# Redesigning a nanobody against a Snodgrassella alvi peptidase-domain protein

The target was the Peptidase S24/S26A/S26B/S26C domain-containing protein from Snodgrassella alvi: MVEVSEKWARNNIGNNLKSISIITASGDSMHPTFHNGDWLFVDQTINFYEGDGIYVFASAIGLKVKRLQRALNGDLWVVSDNKAYTIDVIPKSELDTIKICGKVVATLRLERI

The starting binder was this nanobody, numbered sequentially along its chain: QVQLVESGGGLVQAGASLRLSCAASGSISSSRILVMGWYRQAPGKQRELVAAIITDNGETNYADSVKGRFTISRDRAKNMVYLQMNSLKPEDTAVYYCNFIIFSGGYLSESWGQGTQVTVSS

Computed backbone of the complex, before any changes:
Amino acid sequence: MVEVSEKWARNNIGNNLKSISIITASGDSMHPTFHNGDWLFVDQTINFYEGDGIYVFASAIGLKVKRLQRALNGDLWVVSDNKAYTIDVIPKSELDTIKICGKVVATLRLERI
Amino acid sequence: QVQLVESGGGLVQAGASLRLSCAASGSISSSRILVMGWYRQAPGKQRELVAAIITDNGETNYADSVKGRFTISRDRAKNMVYLQMNSLKPEDTAVYYCNFIIFSGGYLSESWGQGTQVTVSS
Repeated sequence: MVEVSEKWARNNIGNNLKSISIITASGDSMHPTFHNGDWLFVDQTINFYEGDGIYVFASAIGLKVKRLQRALNGDLWVVSDNKAYTIDVIPKSELDTIKICGKVVATLRLERI
Repeated sequence: QVQLVESGGGLVQAGASLRLSCAASGSISSSRILVMGWYRQAPGKQRELVAAIITDNGETNYADSVKGRFTISRDRAKNMVYLQMNSLKPEDTAVYYCNFIIFSGGYLSESWGQGTQVTVSS
């Protein structure tokens, strides 16, 4: 499971939106796309679904970083890139229960030797 | 456009220390430097991240092979980044490159230095 730092979440949700922020990934739910400890570059001006991509969004259980994909019927698929995880589905009637905070536009990964 | 210049490389014996410096030249007043970092490339190998630092908050990241021996730091006012390399090993022999990740004009970009040679003899 990838979680956003609580410190980052408080600073960026309740404060002035900046165009690029950096967050640290935790957990393995987005492996191999990014790994625990990677730095993610988040464009906060993209605070809406603009197509398939990796987003930072607020939910009832906190901030999440996941792939979002909109199905033809309007439902929002919340996809972990690690195939060991299941896909969560947000029905189109419940889309207001989440708030997109930004889109991941780049990663900086620590390369192993 | 931002140009980066490394200094501080050289030939040393195993166990010695070196301190690398990197300075930005040219105008950067319209840019945000988000991350400063050091990469290295040994002959016949791929370029690898050694250390990086987030300019705003000082959070760092290190390759496992250098953790505990190398320390990255920055001077925000001077747009400089440093790498203190202690307990050097022959395996640290490489060309070391400075890298800035810069946000300007709505886009992320990278600036790279020309590189400085570090050679560690056994």

All structures and binding effects described here were computed, not measured.

## Trial 1: Leu34→Tyr and Glu59→Ala

The binder's Leu34, in CDR1, rested against target Ile20 and Phe41, while Glu59 in CDR2 hydrogen-bonded to target Thr24 and Trp39. With both substituted, predicted binding deteriorated sharply from the starting baseline. No reliable pose emerged. Tyrosine may have crowded a hydrophobic patch, and alanine cannot form those hydrogen bonds.

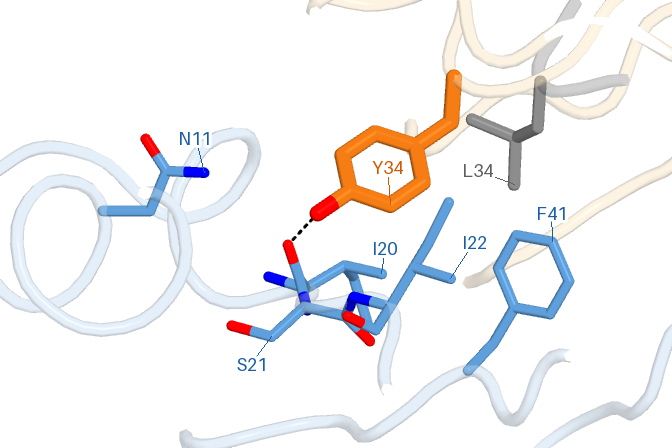
Leu34→Tyr, with the old side chain gray, the new one orange, and target residues including Ile20 and Phe41 blue. In every panel, a dashed line is a polar contact in that particular model; the description keeps to bonds found in a majority of the models.

## Trial 2: Ser29→Asp and Asp56→Glu

Neither Ser29 in CDR1 nor Asp56 in CDR2 touched the target consistently. The substitutions appeared detrimental to predicted binding. The variant could not be placed confidently, and the contacts offered no explanation.

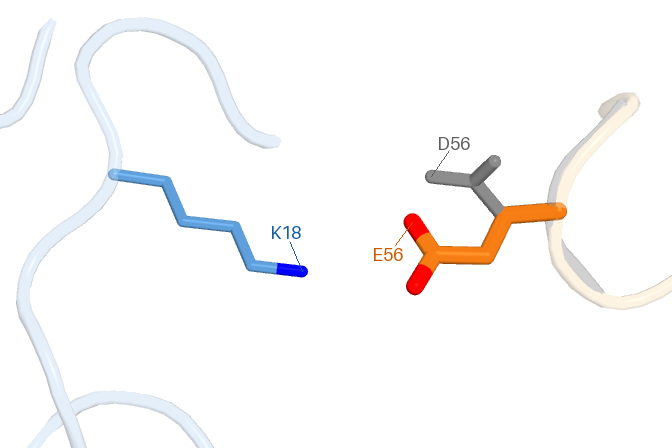
Asp56→Glu near target Lys18, overlaid on the baseline pose.

## Trial 3: Leu34→Ser and Ile54→Val

Binder Leu34 met target Ile20 and Phe41, and CDR2's Ile54 met target Ile22 and Trp39. The prediction was a large regression from the baseline, without a dependable pose. Shrinking both side chains probably left this hydrophobic strand surface poorly covered.

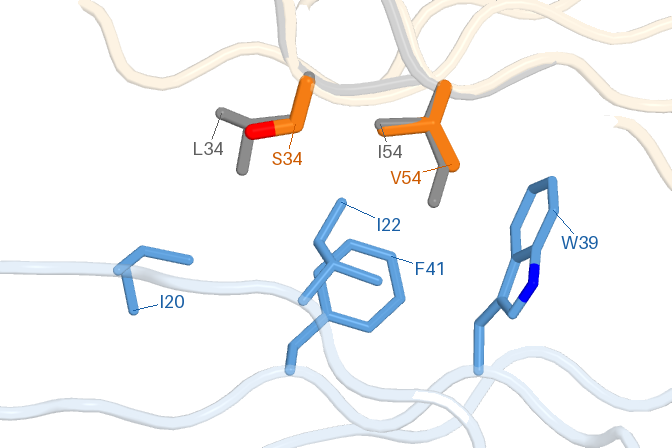
Leu34→Ser and Ile54→Val on the baseline pose, with target Ile20, Ile22, Trp39 and Phe41.

## Trial 4: Glu59→Asn and Phe103→Leu

Binder Glu59 hydrogen-bonded to target Thr24 and Trp39, while CDR3's Phe103 leaned on target Ile20. Relative to the baseline, modelled binding fell steeply. The pose was uncertain, but either shorter side chain might have failed to reach its partners.

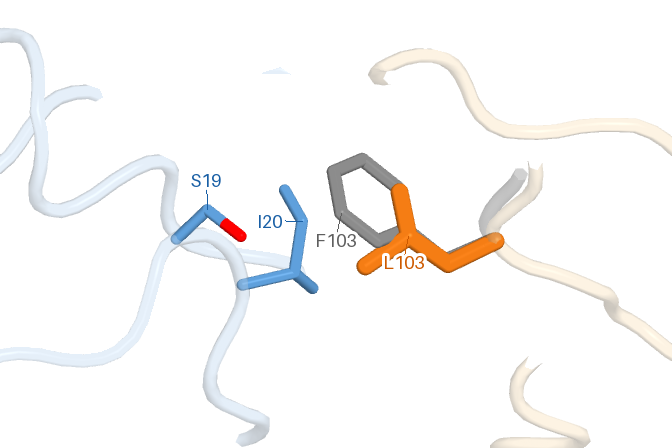
Phe103→Leu on the baseline pose, beside target Ser19 and Ile20.

## Trial 5: Leu108→Ile

The binder's Leu108, in CDR3, lay against target Ile20 and Phe41. The substitution appeared beneficial to predicted binding and entered the baseline. Isoleucine contacted target Val4, Trp8, Phe41 and Ala106, and binder Ile101 gained contact with the target's own Leu108. Branching closer to the backbone may have seated the loop better while keeping it hydrophobic.

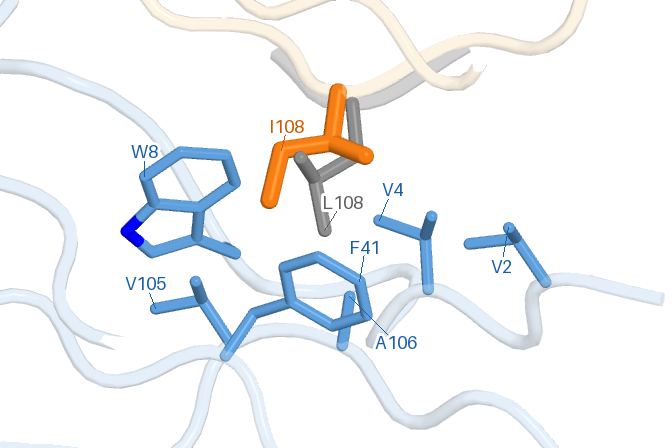
Leu108→Ile among target Val4, Trp8, Phe41 and Ala106, with the old binder overlaid on the new pose.

## Trial 6: Arg32→Asn and Glu110→Gln

CDR1's Arg32 hydrogen-bonded to the target backbone at Leu17 and Ile20. CDR3's Glu110 touched target Met1 and Val2, hydrogen-bonding to the latter's backbone. The computed result was a major step back. Asparagine only grazed target Leu17 and glutamine found no steady partner, suggesting that the lost hydrogen bonds mattered.

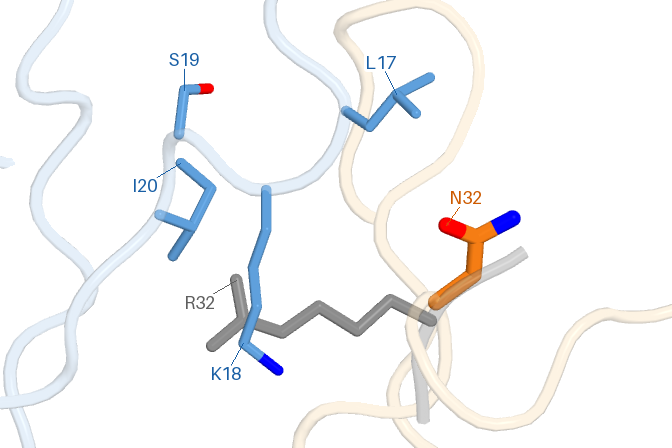
Arg32→Asn beside target Leu17 through Ile20.

## Trial 7: Val35→Leu and Gly106→Glu

CDR1's Val35 sat against target Trp39 and Phe41, while CDR3's Gly106 brushed target Trp8 and Asn15. Predicted binding deteriorated greatly, and no convincing pose remained. Leucine may have been too bulky, or the loop may have needed glycine's flexibility.

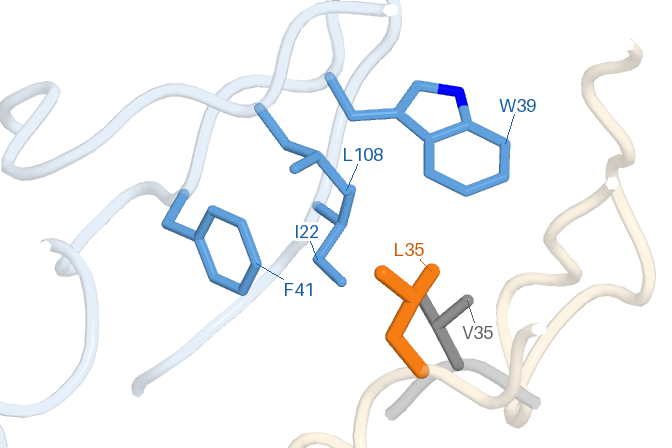
Val35→Leu with target Ile22, Trp39, Phe41 and Leu108.

## Trial 8: Glu110→Tyr

Binder Glu110 engaged Met1 and Val2 at the target's N-terminus. This substitution appeared highly detrimental to modelled binding. Tyrosine merely skimmed target Ala106. Binder Arg32 lost target Leu17 and binder Ile101 lost target Val2, although binder Asp64 gained a hydrogen bond to the backbone of target Ile113. Glutamate may have helped hold the surrounding contacts together.

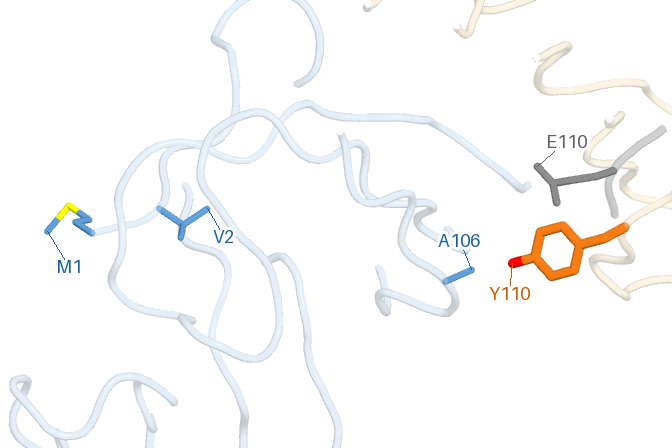
Glu110→Tyr with target Met1, Val2 and Ala106.

## Trial 9: Ile54→Met and Asn61→Thr

In CDR2, Ile54 contacted target Ile22 and Trp39, and Asn61 contacted target Trp39 and Leu110. The prediction was a regression from the baseline. Methionine kept both partners, but threonine lost target Leu110 and binder Ile101 lost target Val2. Reduced packing or methionine's greater flexibility could have been responsible.

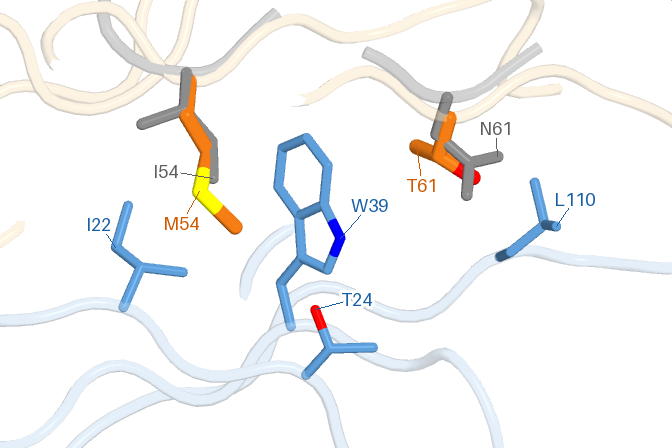
Ile54→Met and Asn61→Thr with target Ile22, Trp39 and Leu110.

## Trial 10: Ser31→Ala and Leu34→Gln

In CDR1, Ser31 grazed target Leu17, while Leu34 covered target Ile20 and Phe41. Computed binding dropped far below the baseline, with no trustworthy pose. Like tyrosine and serine before it, glutamine brought a polar group to a greasy site, a plausible shared cause, though each came with another substitution.

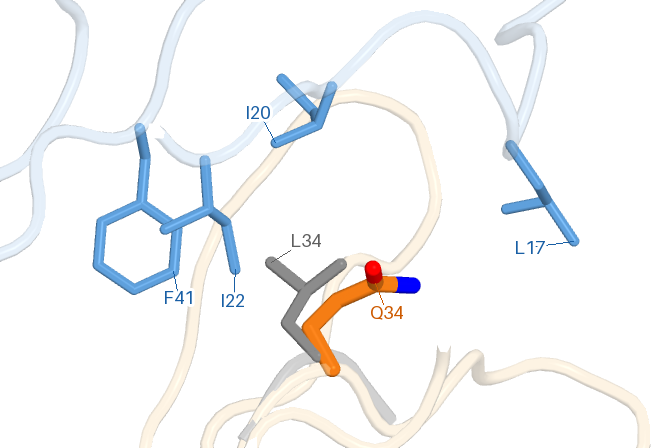
Leu34→Gln on the baseline pose, near target Ile20, Ile22 and Phe41.

## Trial 11: Arg32→Tyr

Binder Arg32 lay along target Leu17 and hydrogen-bonded to the backbone there and at Ile20. Tyrosine appeared harmful to predicted binding. It preserved the packing but neither hydrogen bond, implying that arginine's long reach and multiple donors suited this stretch of backbone.

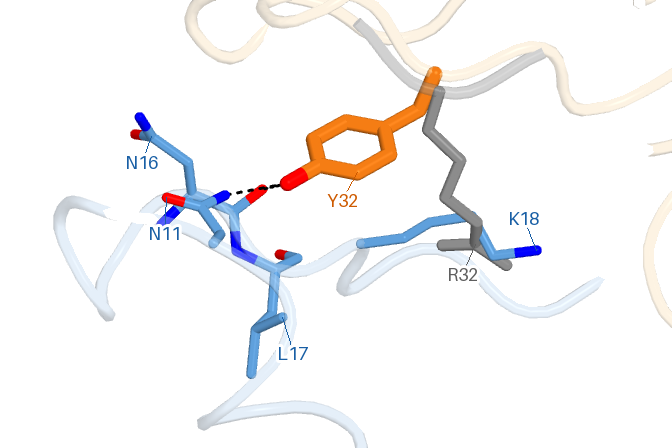
Arg32→Tyr near target Asn16, Leu17 and Lys18, with the old binder overlaid on the new pose.

## Trial 12: Arg32→Ile and Phe103→Tyr

Binder Arg32 held the same backbone stretch, and in this baseline binder Phe103 touched target Trp8, Leu17 and Ile20. The modelled outcome was a step backward. The pose moved: isoleucine made no steady contact, tyrosine retained only target Ile20, and binder Ile101 and Glu110 stopped packing against target Val2. Losing arginine's hydrogen bonds probably contributed again.

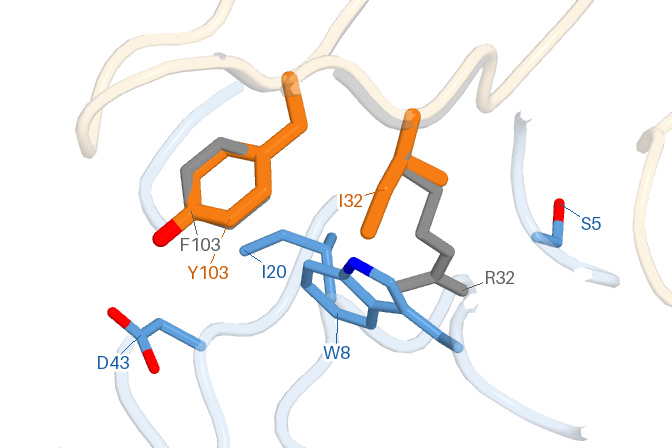
Arg32→Ile and Phe103→Tyr with target Trp8 and Ile20, the old binder overlaid on the new pose.

## Trial 13: Ser30→Lys and Ala52→Pro

CDR1's Ser30 lightly touched target Leu17, and CDR2's Ala52 rested on target Trp39. Predicted binding improved greatly, and both substitutions joined the baseline. Lysine still only brushed target Leu17, whereas proline contacted target Trp39 and Leu108; binder Asn61 no longer packed against that tryptophan. Proline's ring may have filled space and stiffened the backbone, but neither substitution was tried alone.

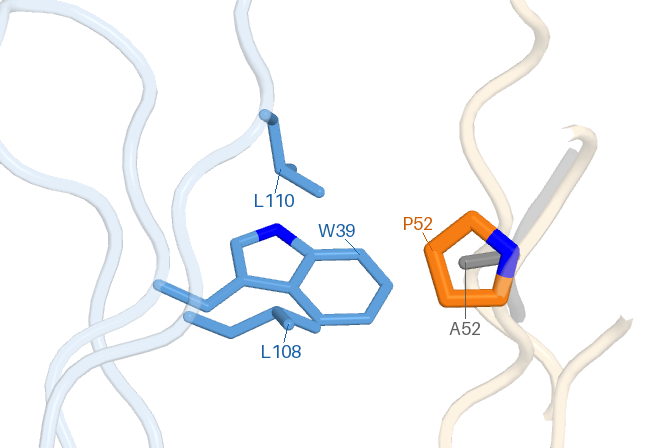
Ala52→Pro with target Trp39, Leu108 and Leu110.

## Trial 14: Ile108→Leu and Ser109→Thr

In CDR3, Ile108 now contacted target Phe41 and Ala106, while Ser109 had no regular partner. The pair appeared strongly detrimental to computed binding. Leucine kept only target Phe41 and threonine remained unengaged, although framework Leu49 gained target Leu108 and Leu110. Together with trial 5, this suggested that isoleucine's shape fitted better.

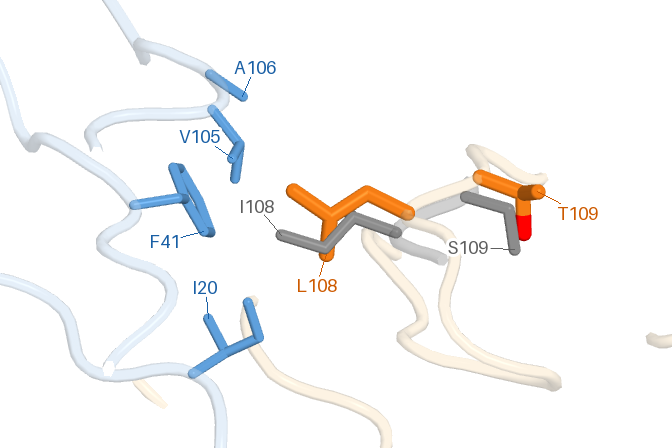
Ile108→Leu and Ser109→Thr with target Ile20, Phe41 and Ala106.

## Trial 15: Thr60→Ser and Asn61→Thr

In CDR2, Thr60 skimmed target Trp39 and Asn61 leaned on target Leu110. The prediction was a severe regression. In an altered pose, both new residues made only glancing contacts, while binder Leu49 met target Leu110. As in trial 9, threonine may have lacked asparagine's reach, though its effect was not isolated.

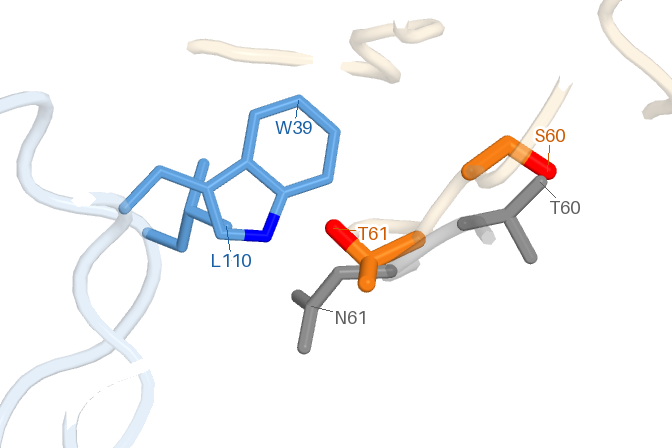
Thr60→Ser and Asn61→Thr beside target Trp39 and Leu110.

## Trial 16: Ile101→Arg

CDR3's Ile101 nestled against target Phe41 and Leu108. Relative to the baseline, predicted binding deteriorated. Arginine kept both contacts and hydrogen-bonded to the backbone of target Thr107. The pose shifted, bringing binder Leu49 onto target Leu110 and binder Ile108 onto target Ile20. Placing a charge among hydrophobic residues may have outweighed these gains.

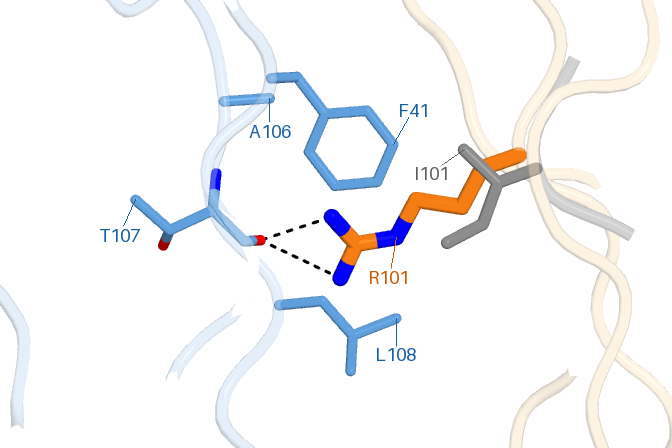
Ile101→Arg with target Phe41, Thr107 and Leu108.

## What this target wants from a binder

The best design carried Ser30→Lys, Ala52→Pro and Leu108→Ile, had a confidently modelled interface, and was predicted to bind far better than the start: QVQLVESGGGLVQAGASLRLSCAASGSISKSRILVMGWYRQAPGKQRELVAPIITDNGETNYADSVKGRFTISRDRAKNMVYLQMNSLKPEDTAVYYCNFIIFSGGYISESWGQGTQVTVSS

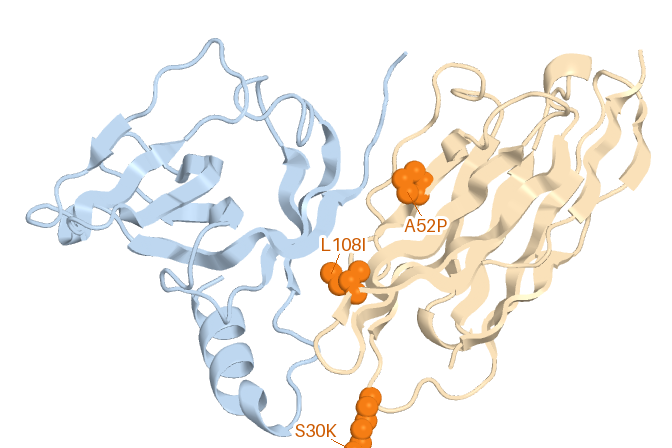
The final complex, with the target pale blue, the binder pale orange and the substituted side chains as orange spheres.

The predictions favored closely fitted hydrophobic side chains over the target's strands. Binder Leu34, Val35, Ile101 and Ile108 surrounded target Phe41, while binder Val35, Pro52, Ile54 and Glu59 covered target Trp39. Isoleucine was preferred to leucine at binder position 108, and proline at 52 was favored in combination with lysine at 30.

Around that core, the favored design used Arg32 to hydrogen-bond to the target backbone, aromatic Phe103 against target Leu17 and Ile20, and Asn61 against target Leu110. Binder Glu110 also seemed worth keeping, although it was not among the final design's main contacts.

The predictions argued against replacing binder Arg32 or putting arginine at position 101. Less directly, paired substitutions warned against polar groups at binder position 34, shorter side chains at 59 and threonine at 61.